Student: The target is an HTH asnC-type domain-containing protein from Pseudomonadota, with this sequence: MDKRDRTLLDLLQQDGRATNASLAQAIHMAEAPTWRRVRRLESLGAIRGYRAVVDPAALGYEVTAFVHVRFDSHDPALQQAFEAGVQEIPQVLWCHNVSGATDFLLCVVARNLREYGELISARIRALRGVTSIESSFSLKAVKENGAVPAA

The starting design is a 67-residue minibinder: HESIQERLARLRAAFPDYDDSLFGIAVSYLEQMLRHARREGGSPEDEEAIERLLREAEEKLEEKESQ

The two are predicted to dock like this:
Amino acid sequence: MDKRDRTLLDLLQQDGRATNASLAQAIHMAEAPTWRRVRRLESLGAIRGYRAVVDPAALGYEVTAFVHVRFDSHDPALQQAFEAGVQEIPQVLWCHNVSGATDFLLCVVARNLREYGELISARIRALRGVTSIESSFSLKAVKENGAVPAA
Amino acid sequence: HESIQERLARLRAAFPDYDDSLFGIAVSYLEQMLRHARREGGSPEDEEAIERLLREAEEKLEEKESQ
Repeated sequence: MDKRDRTLLDLLQQDGRATNASLAQAIHMAEAPTWRRVRRLESLGAIRGYRAVVDPAALGYEVTAFVHVRFDSHDPALQQAFEAGVQEIPQVLWCHNVSGATDFLLCVVARNLREYGELISARIRALRGVTSIESSFSLKAVKENGAVPAA
Repeated sequence: HESIQERLARLRAAFPDYDDSLFGIAVSYLEQMLRHARREGGSPEDEEAIERLLREAEEKLEEKESQ
């Protein structure tokens, strides 16, 4: 990973639709070798993909919550089942197995508090091994989708 | 983007259809919203509106638990 690669990653995180010509100009290279560098970064997994960044409110999602989940067991089968179950819930935007007082941290979106409550009780609390759920509601998104510093 | 007053009005409008579980969630949501508003020094009108709706949700939760 050289300095030109880091510049490309920084630029593409700011604008995933940046043209190859503009990228080439920014790193002081011809377009063909610039394009090959971007393709290599994709193939290596340094660039994991390109996606539109969508405002949940535009789709009617009024609630965003960070859900803290604890288990009562160290049984790997229960943890694996929880992880698999979470994968099937579209309203869970991400889930991390975390250190500290809780075992999992989820980001959940819902159209309203009713949908949120139904999701928690019917899908998340119903997964085996879950002993407690605590919700931290996002009241204001101060910063989201930040670029990973490339320098 | 939706104001605090607009959000509270929509939440209150949904209360007639809530059961005990949903009122519990609403109380938690409103408590967190009120704590945040007090820390940030926001509008006194918003704080009063949050407090009023929180009290209403707590009363509804108590009514259902006592029945």

Where do they meet?

Tutor: The site includes a helical stretch of the target around L113, R114 and G117, a strand and loop from S135 to K140, and the strand residue E62. The binder faces it with its first two helices. All structures and outcomes here are computed predictions, so experiments might show different effects on binding.

Student: Each step mutates the parent, the best design so far. What does Y18->S/A26->Y do?

Tutor: Binder Y18, in a loop, grazes target L113 and R114, and A26, in helix 2, just reaches L113. The pair is predicted to be tolerated, without gain, so the parent stays. The variant cannot be placed reliably, leaving it unclear whether the new ring replaces the lost one.

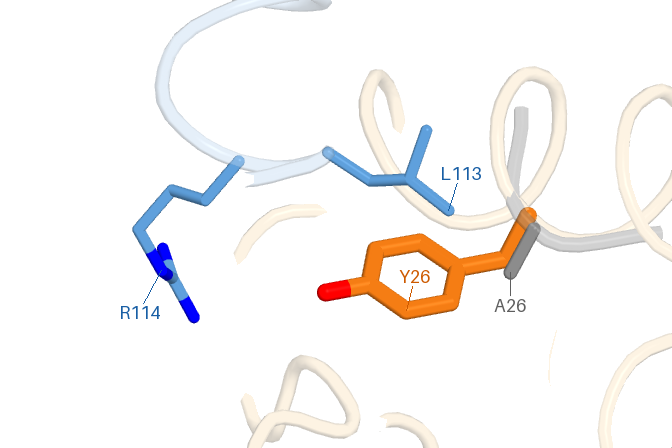
A26->Y is shown near target L113 and R114, with the old side chain gray, the new one orange and target residues blue. These views use one predicted model apiece and draw its polar contacts as dashes; the text follows the consensus of the predictions, so the two can differ.

Student: What about R10->E/Y18->H/M33->Q?

Tutor: R10, in helix 1, forms a salt bridge with target E62. Y18 brushes target L113 and R114, and M33, in helix 2, brushes target L139. These mutations are expected to hurt and are dropped. The new contacts are uncertain; repulsion between E10 and target E62 is plausible, but the other mutations could contribute.

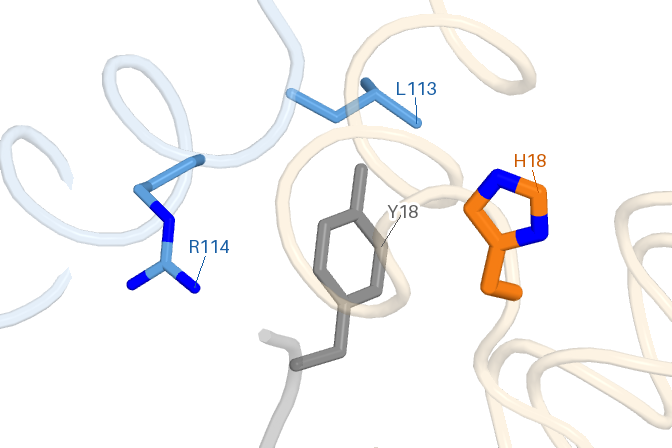
Y18->H is overlaid on the parent's pose beside target L113 and R114.

Student: And S43->P/E59->R/K60->Y?

Tutor: S43 is in a loop, E59 and K60 are in helix 3, and none keeps contact with the target. The modelled interface is about as good as before, and the parent remains. The variant's placement is unresolved, but little change makes sense away from the site.

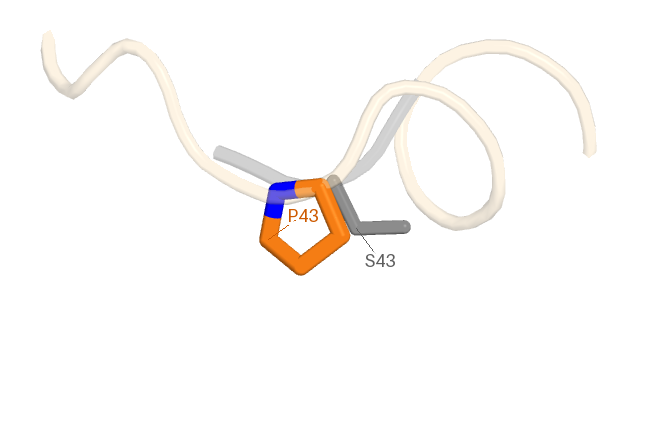
S43->P is shown with no target residue close enough to draw.

Student: How does R10->G/I25->L fare?

Tutor: R10 pairs with target E62, while I25, in helix 2, rests against target G117. The step is predicted to be neutral and is not kept. No dependable structure emerges, but glycine cannot make the salt bridge, so either that bridge is dispensable here or leucine offsets its loss.

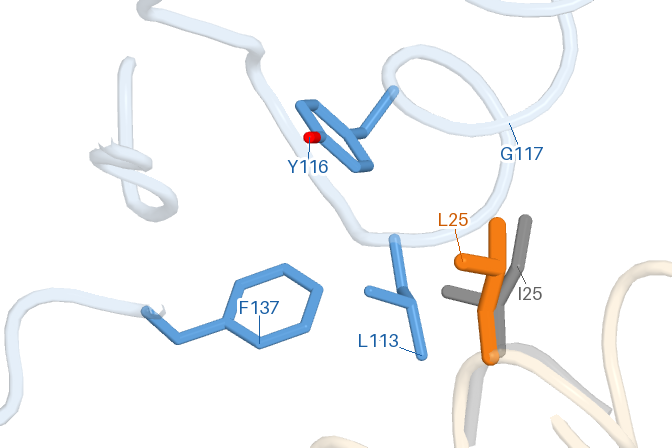
I25->L is shown with target L113, Y116, G117 and F137.

Student: What happens with L22->A/A26->S?

Tutor: Both sit in helix 2, L22 against target R114 and A26 at the edge of target L113. This is predicted to destabilize the complex, so the parent stands. Without a trustworthy pose, I can only infer that a shorter side chain at 22 and a polar one at 26 cover the target helix less well.

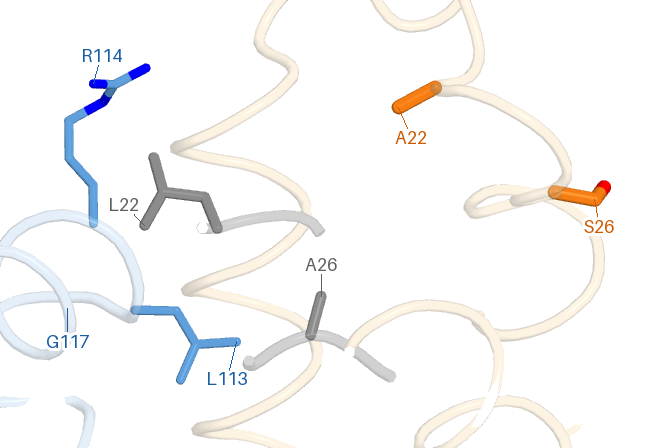
L22->A/A26->S is overlaid on the parent's pose near target L113, R114 and G117.

Student: And R10->N/L22->A/Y29->H?

Tutor: R10 and L22 meet target E62 and R114 respectively, and Y29, in helix 2, lies against target L113 and F137. The combination is predicted to be damaging and is discarded. Its contacts are unclear, though alanine and histidine both offer less nonpolar surface to bury, which may explain the loss.

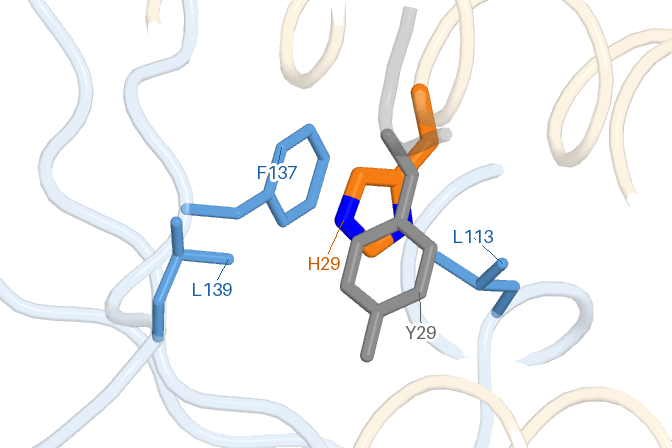
Y29->H is shown with target L113, F137 and L139.

Student: What does A26->G/Q32->G do?

Tutor: A26 lightly contacts target L113, and Q32, also in helix 2, hydrogen-bonds to the backbone of target S135 and F137. The modelled interface deteriorates, and the parent is retained. The new arrangement is uncertain, but glycine has no amide side chain to pair with the strand, and two glycines probably loosen the helix.

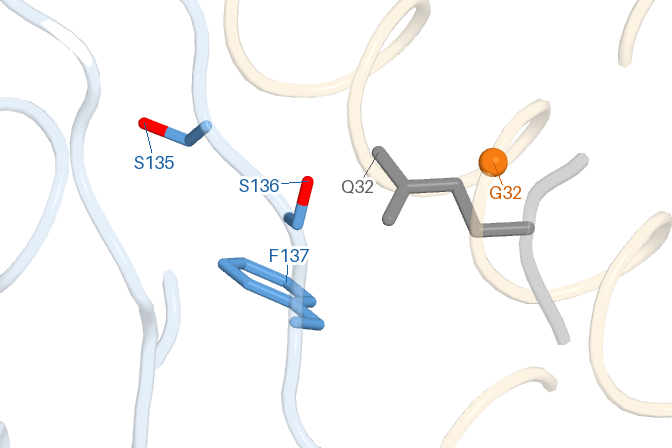
Q32->G is shown beside target S135, S136 and F137.

Student: How about E2->L/A14->E/H36->F?

Tutor: E2, in the opening loop, and A14, in helix 1, have no lasting target contact. H36, in helix 2, leans on target L139. This step is predicted to stabilize the complex and becomes the parent. F36 now covers target L139 and K140, E14 meets target N112, and L2 grazes target E62. Phenylalanine plausibly suits the leucine and the lysine's hydrocarbon stem, though the three mutations share the credit.

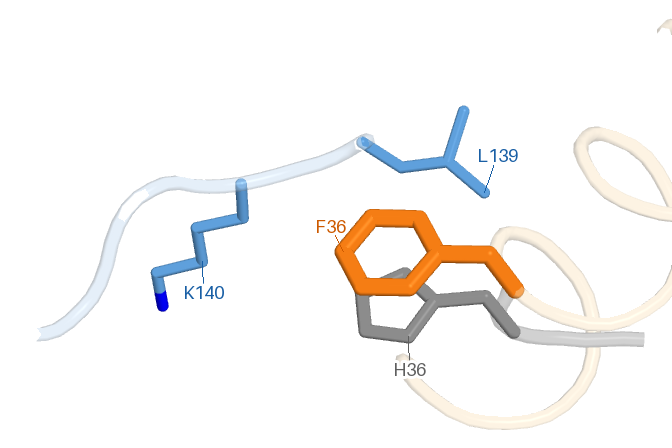
H36->F is shown with target L139 and K140.

Student: What comes of I25->L/E65->Q?

Tutor: In this parent, I25 touches target L113, Y116 and G117, while E65, in helix 3, is off the interface. The pair is expected to help, and both are carried forward. L25 keeps target L113 and Y116 and trades G117 for F137; Q65 makes no steady contact. Leucine branches farther from the backbone, which may let it span the target's helix and strand.

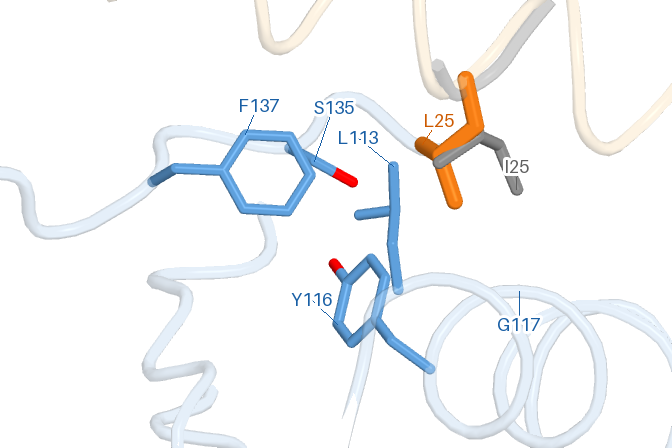
I25->L is shown among target L113, Y116, G117, S135 and F137.

Student: And E14->D/L25->I/F36->L?

Tutor: E14 contacts target N112, L25 sits among target L113, Y116 and F137, and F36 covers target L139 and K140. The step is expected to hurt, so it is set aside. D14 gains a salt bridge with target R114 and binder Y29 reaches target L139, but I25 only skims its neighbours and L36 loses target K140. The lost packing seems to outweigh the additions.

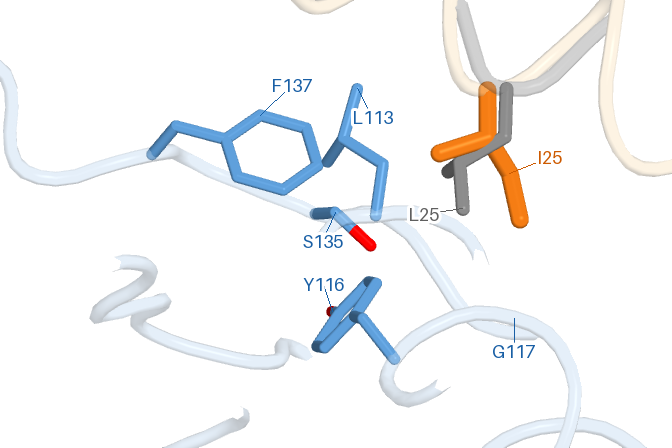
L25->I is shown among target L113, Y116, G117, S135 and F137.

Student: What about E14->Q/L22->V/Q32->H?

Tutor: E14 meets target N112, L22 meets target R114, and Q32 bonds to the backbone of target S135 and F137. This is predicted to be severely damaging, and the parent stays. There is no reliable pose to inspect. Histidine may fail to reproduce glutamine's hydrogen bonds, valine is shorter and less suited to helices, and Q14 removes a charge; any could matter.

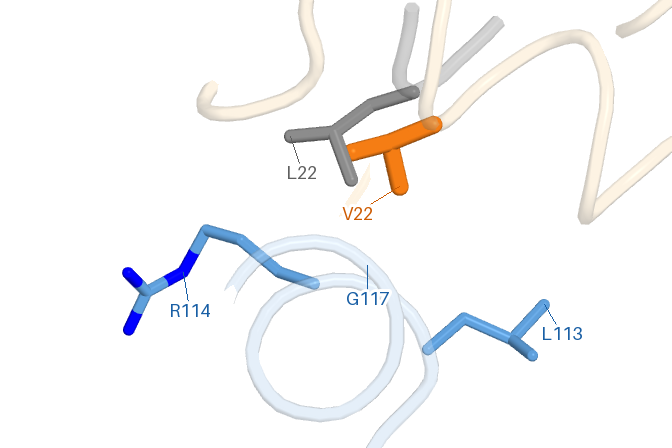
L22->V is shown near target L113, R114 and G117.

Student: How does R7->Y/L11->M turn out?

Tutor: Both belong to helix 1, where R7 brushes target L139 and L11 presses against target L113. The pair is predicted to destabilize the complex greatly and is rejected. The resulting contacts cannot be assigned. Tyrosine might crowd the target loop, or flexible methionine might fit less snugly than leucine.

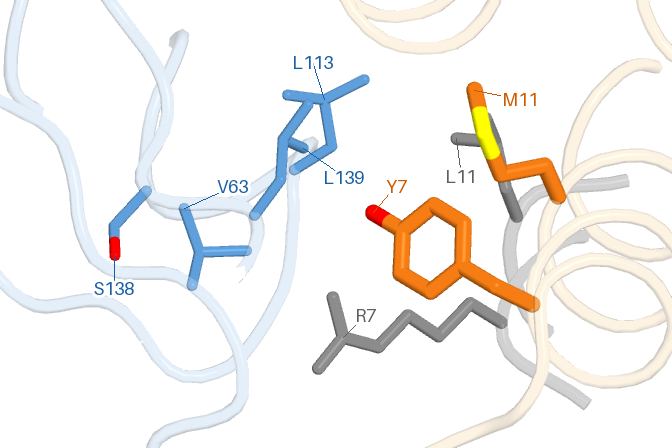
R7->Y/L11->M is shown with target V63, L113, S138 and L139.

Student: And S3->T/L8->I/Y18->F?

Tutor: S3, in the opening loop, and L8, in helix 1, lack steady target contacts, while Y18 now rests on target R114. The step is predicted to be advantageous, giving a new parent. F18 contacts both target L113 and R114, whereas T3 and I8 stay off the interface. Binder E14 gains packing and a backbone hydrogen bond with target L113, and Y29 reaches target L139. Losing the hydroxyl may let the ring settle against the nonpolar leucine, although that mutation is not tested alone.

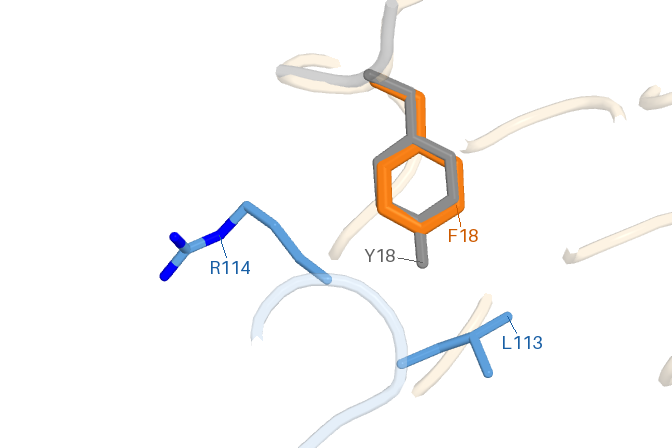
Y18->F is shown beside target L113 and R114.

Student: What does D20->E/S43->P do?

Tutor: Neither D20, in helix 2, nor the loop residue S43 holds on to the target. The modelled interface improves, and both mutations join the parent. The new residues make no steady target contact either, so contacts do not explain it. Perhaps glutamate favors the helix or proline stiffens the loop, though P43 was also part of an earlier neutral step.

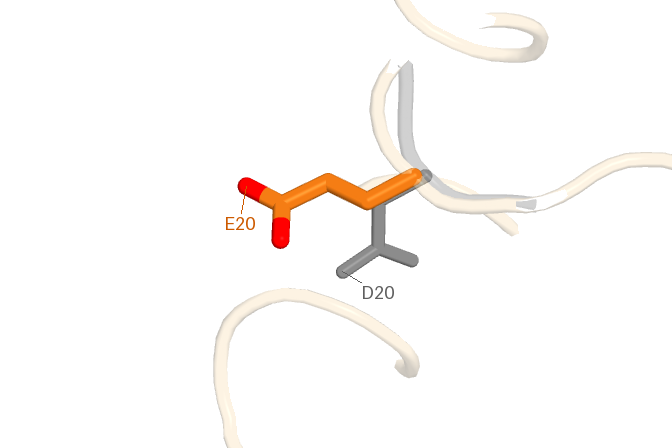
D20->E is shown with no target residue near enough to draw.

Student: How about L2->D/R12->Q/F36->A?

Tutor: L2 now lies against target E62, R12 in helix 1 has no regular target partner, and F36 covers target L139 and K140. This is expected to hurt badly and is not adopted. D2 and Q12 are out of contact, and A36 scarcely reaches target L139. Binder R7 loses its packing with target L139, L25 loses target F137, and binder E40 loses a salt bridge with target K140. Removing the ring probably unsettles that whole edge, and D2 may also be repelled by target E62.

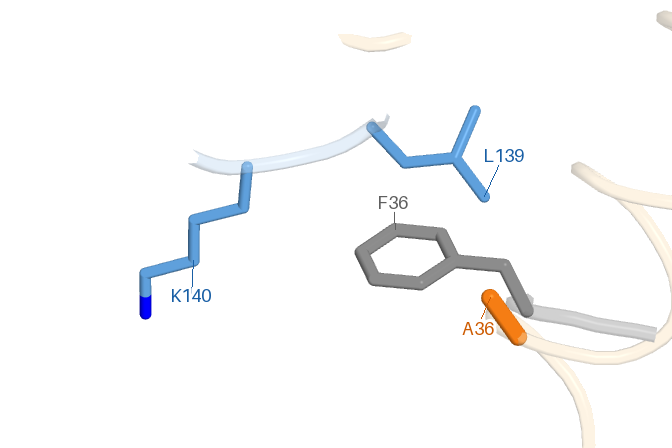
F36->A is shown with target L139 and K140.

Student: And L11->F/E14->Y/F18->L?

Tutor: L11 touches target L113, and F18 touches target L113 and R114. E14 lies against target N112 and L113 and hydrogen-bonds to the backbone of L113 and R114. The modelled interface deteriorates sharply, so the parent stands. F11 and Y14 keep the packing partners, but Y14 lacks the hydrogen bonds and L18 loses target L113. Binder D17's backbone hydrogen bond to target R114 also disappears, as does Y29's contact with target L139. Glutamate likely caps the start of the target helix by accepting bonds from exposed backbone amides, a job tyrosine does poorly.

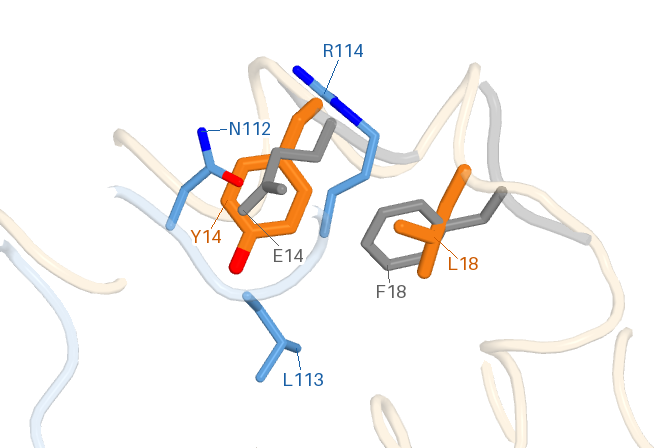
E14->Y/F18->L is shown with target N112, L113 and R114.

Student: Which design is best overall?

Tutor: The parent formed by D20->E/S43->P, which also carries E2->L/A14->E/H36->F, I25->L/E65->Q and S3->T/L8->I/Y18->F. It is predicted to be far better than the start, with a confidently modelled interface. Its sequence is: HLTIQERIARLRAEFPDFDESLFGLAVSYLEQMLRFARREGGPPEDEEAIERLLREAEEKLEEKQSQ

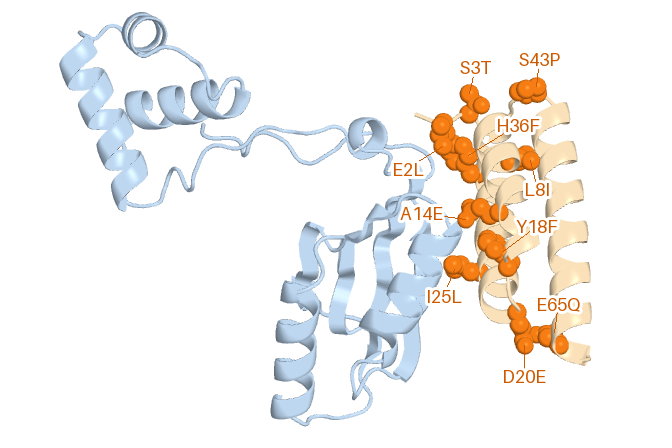
The final complex is shown with the target pale blue, the binder pale orange and side chains that differ from the start as orange spheres.

Student: What does this target want from a binder?

Tutor: The predictions favor a nonpolar centre, with binder L11, F18, L25 and Y29 around target L113, the latter two reaching target F137, and L22 against target R114. They also favor an aromatic ring at binder position 36 over target L139 and K140. Polar side chains should meet the target's backbone: glutamate at 14 for the helix and glutamine at 32 for the strand. At the rim, binder R7 bonds to the backbone of target L139, while R10 and E40 pair with target E62 and K140.

They argue against shrinking binder residues 22 or 36, putting isoleucine at 25, adding glycines to helix 2, placing acids near target E62, or giving up the backbone hydrogen bonds. Since every step combines mutations, each single-position preference remains an inference.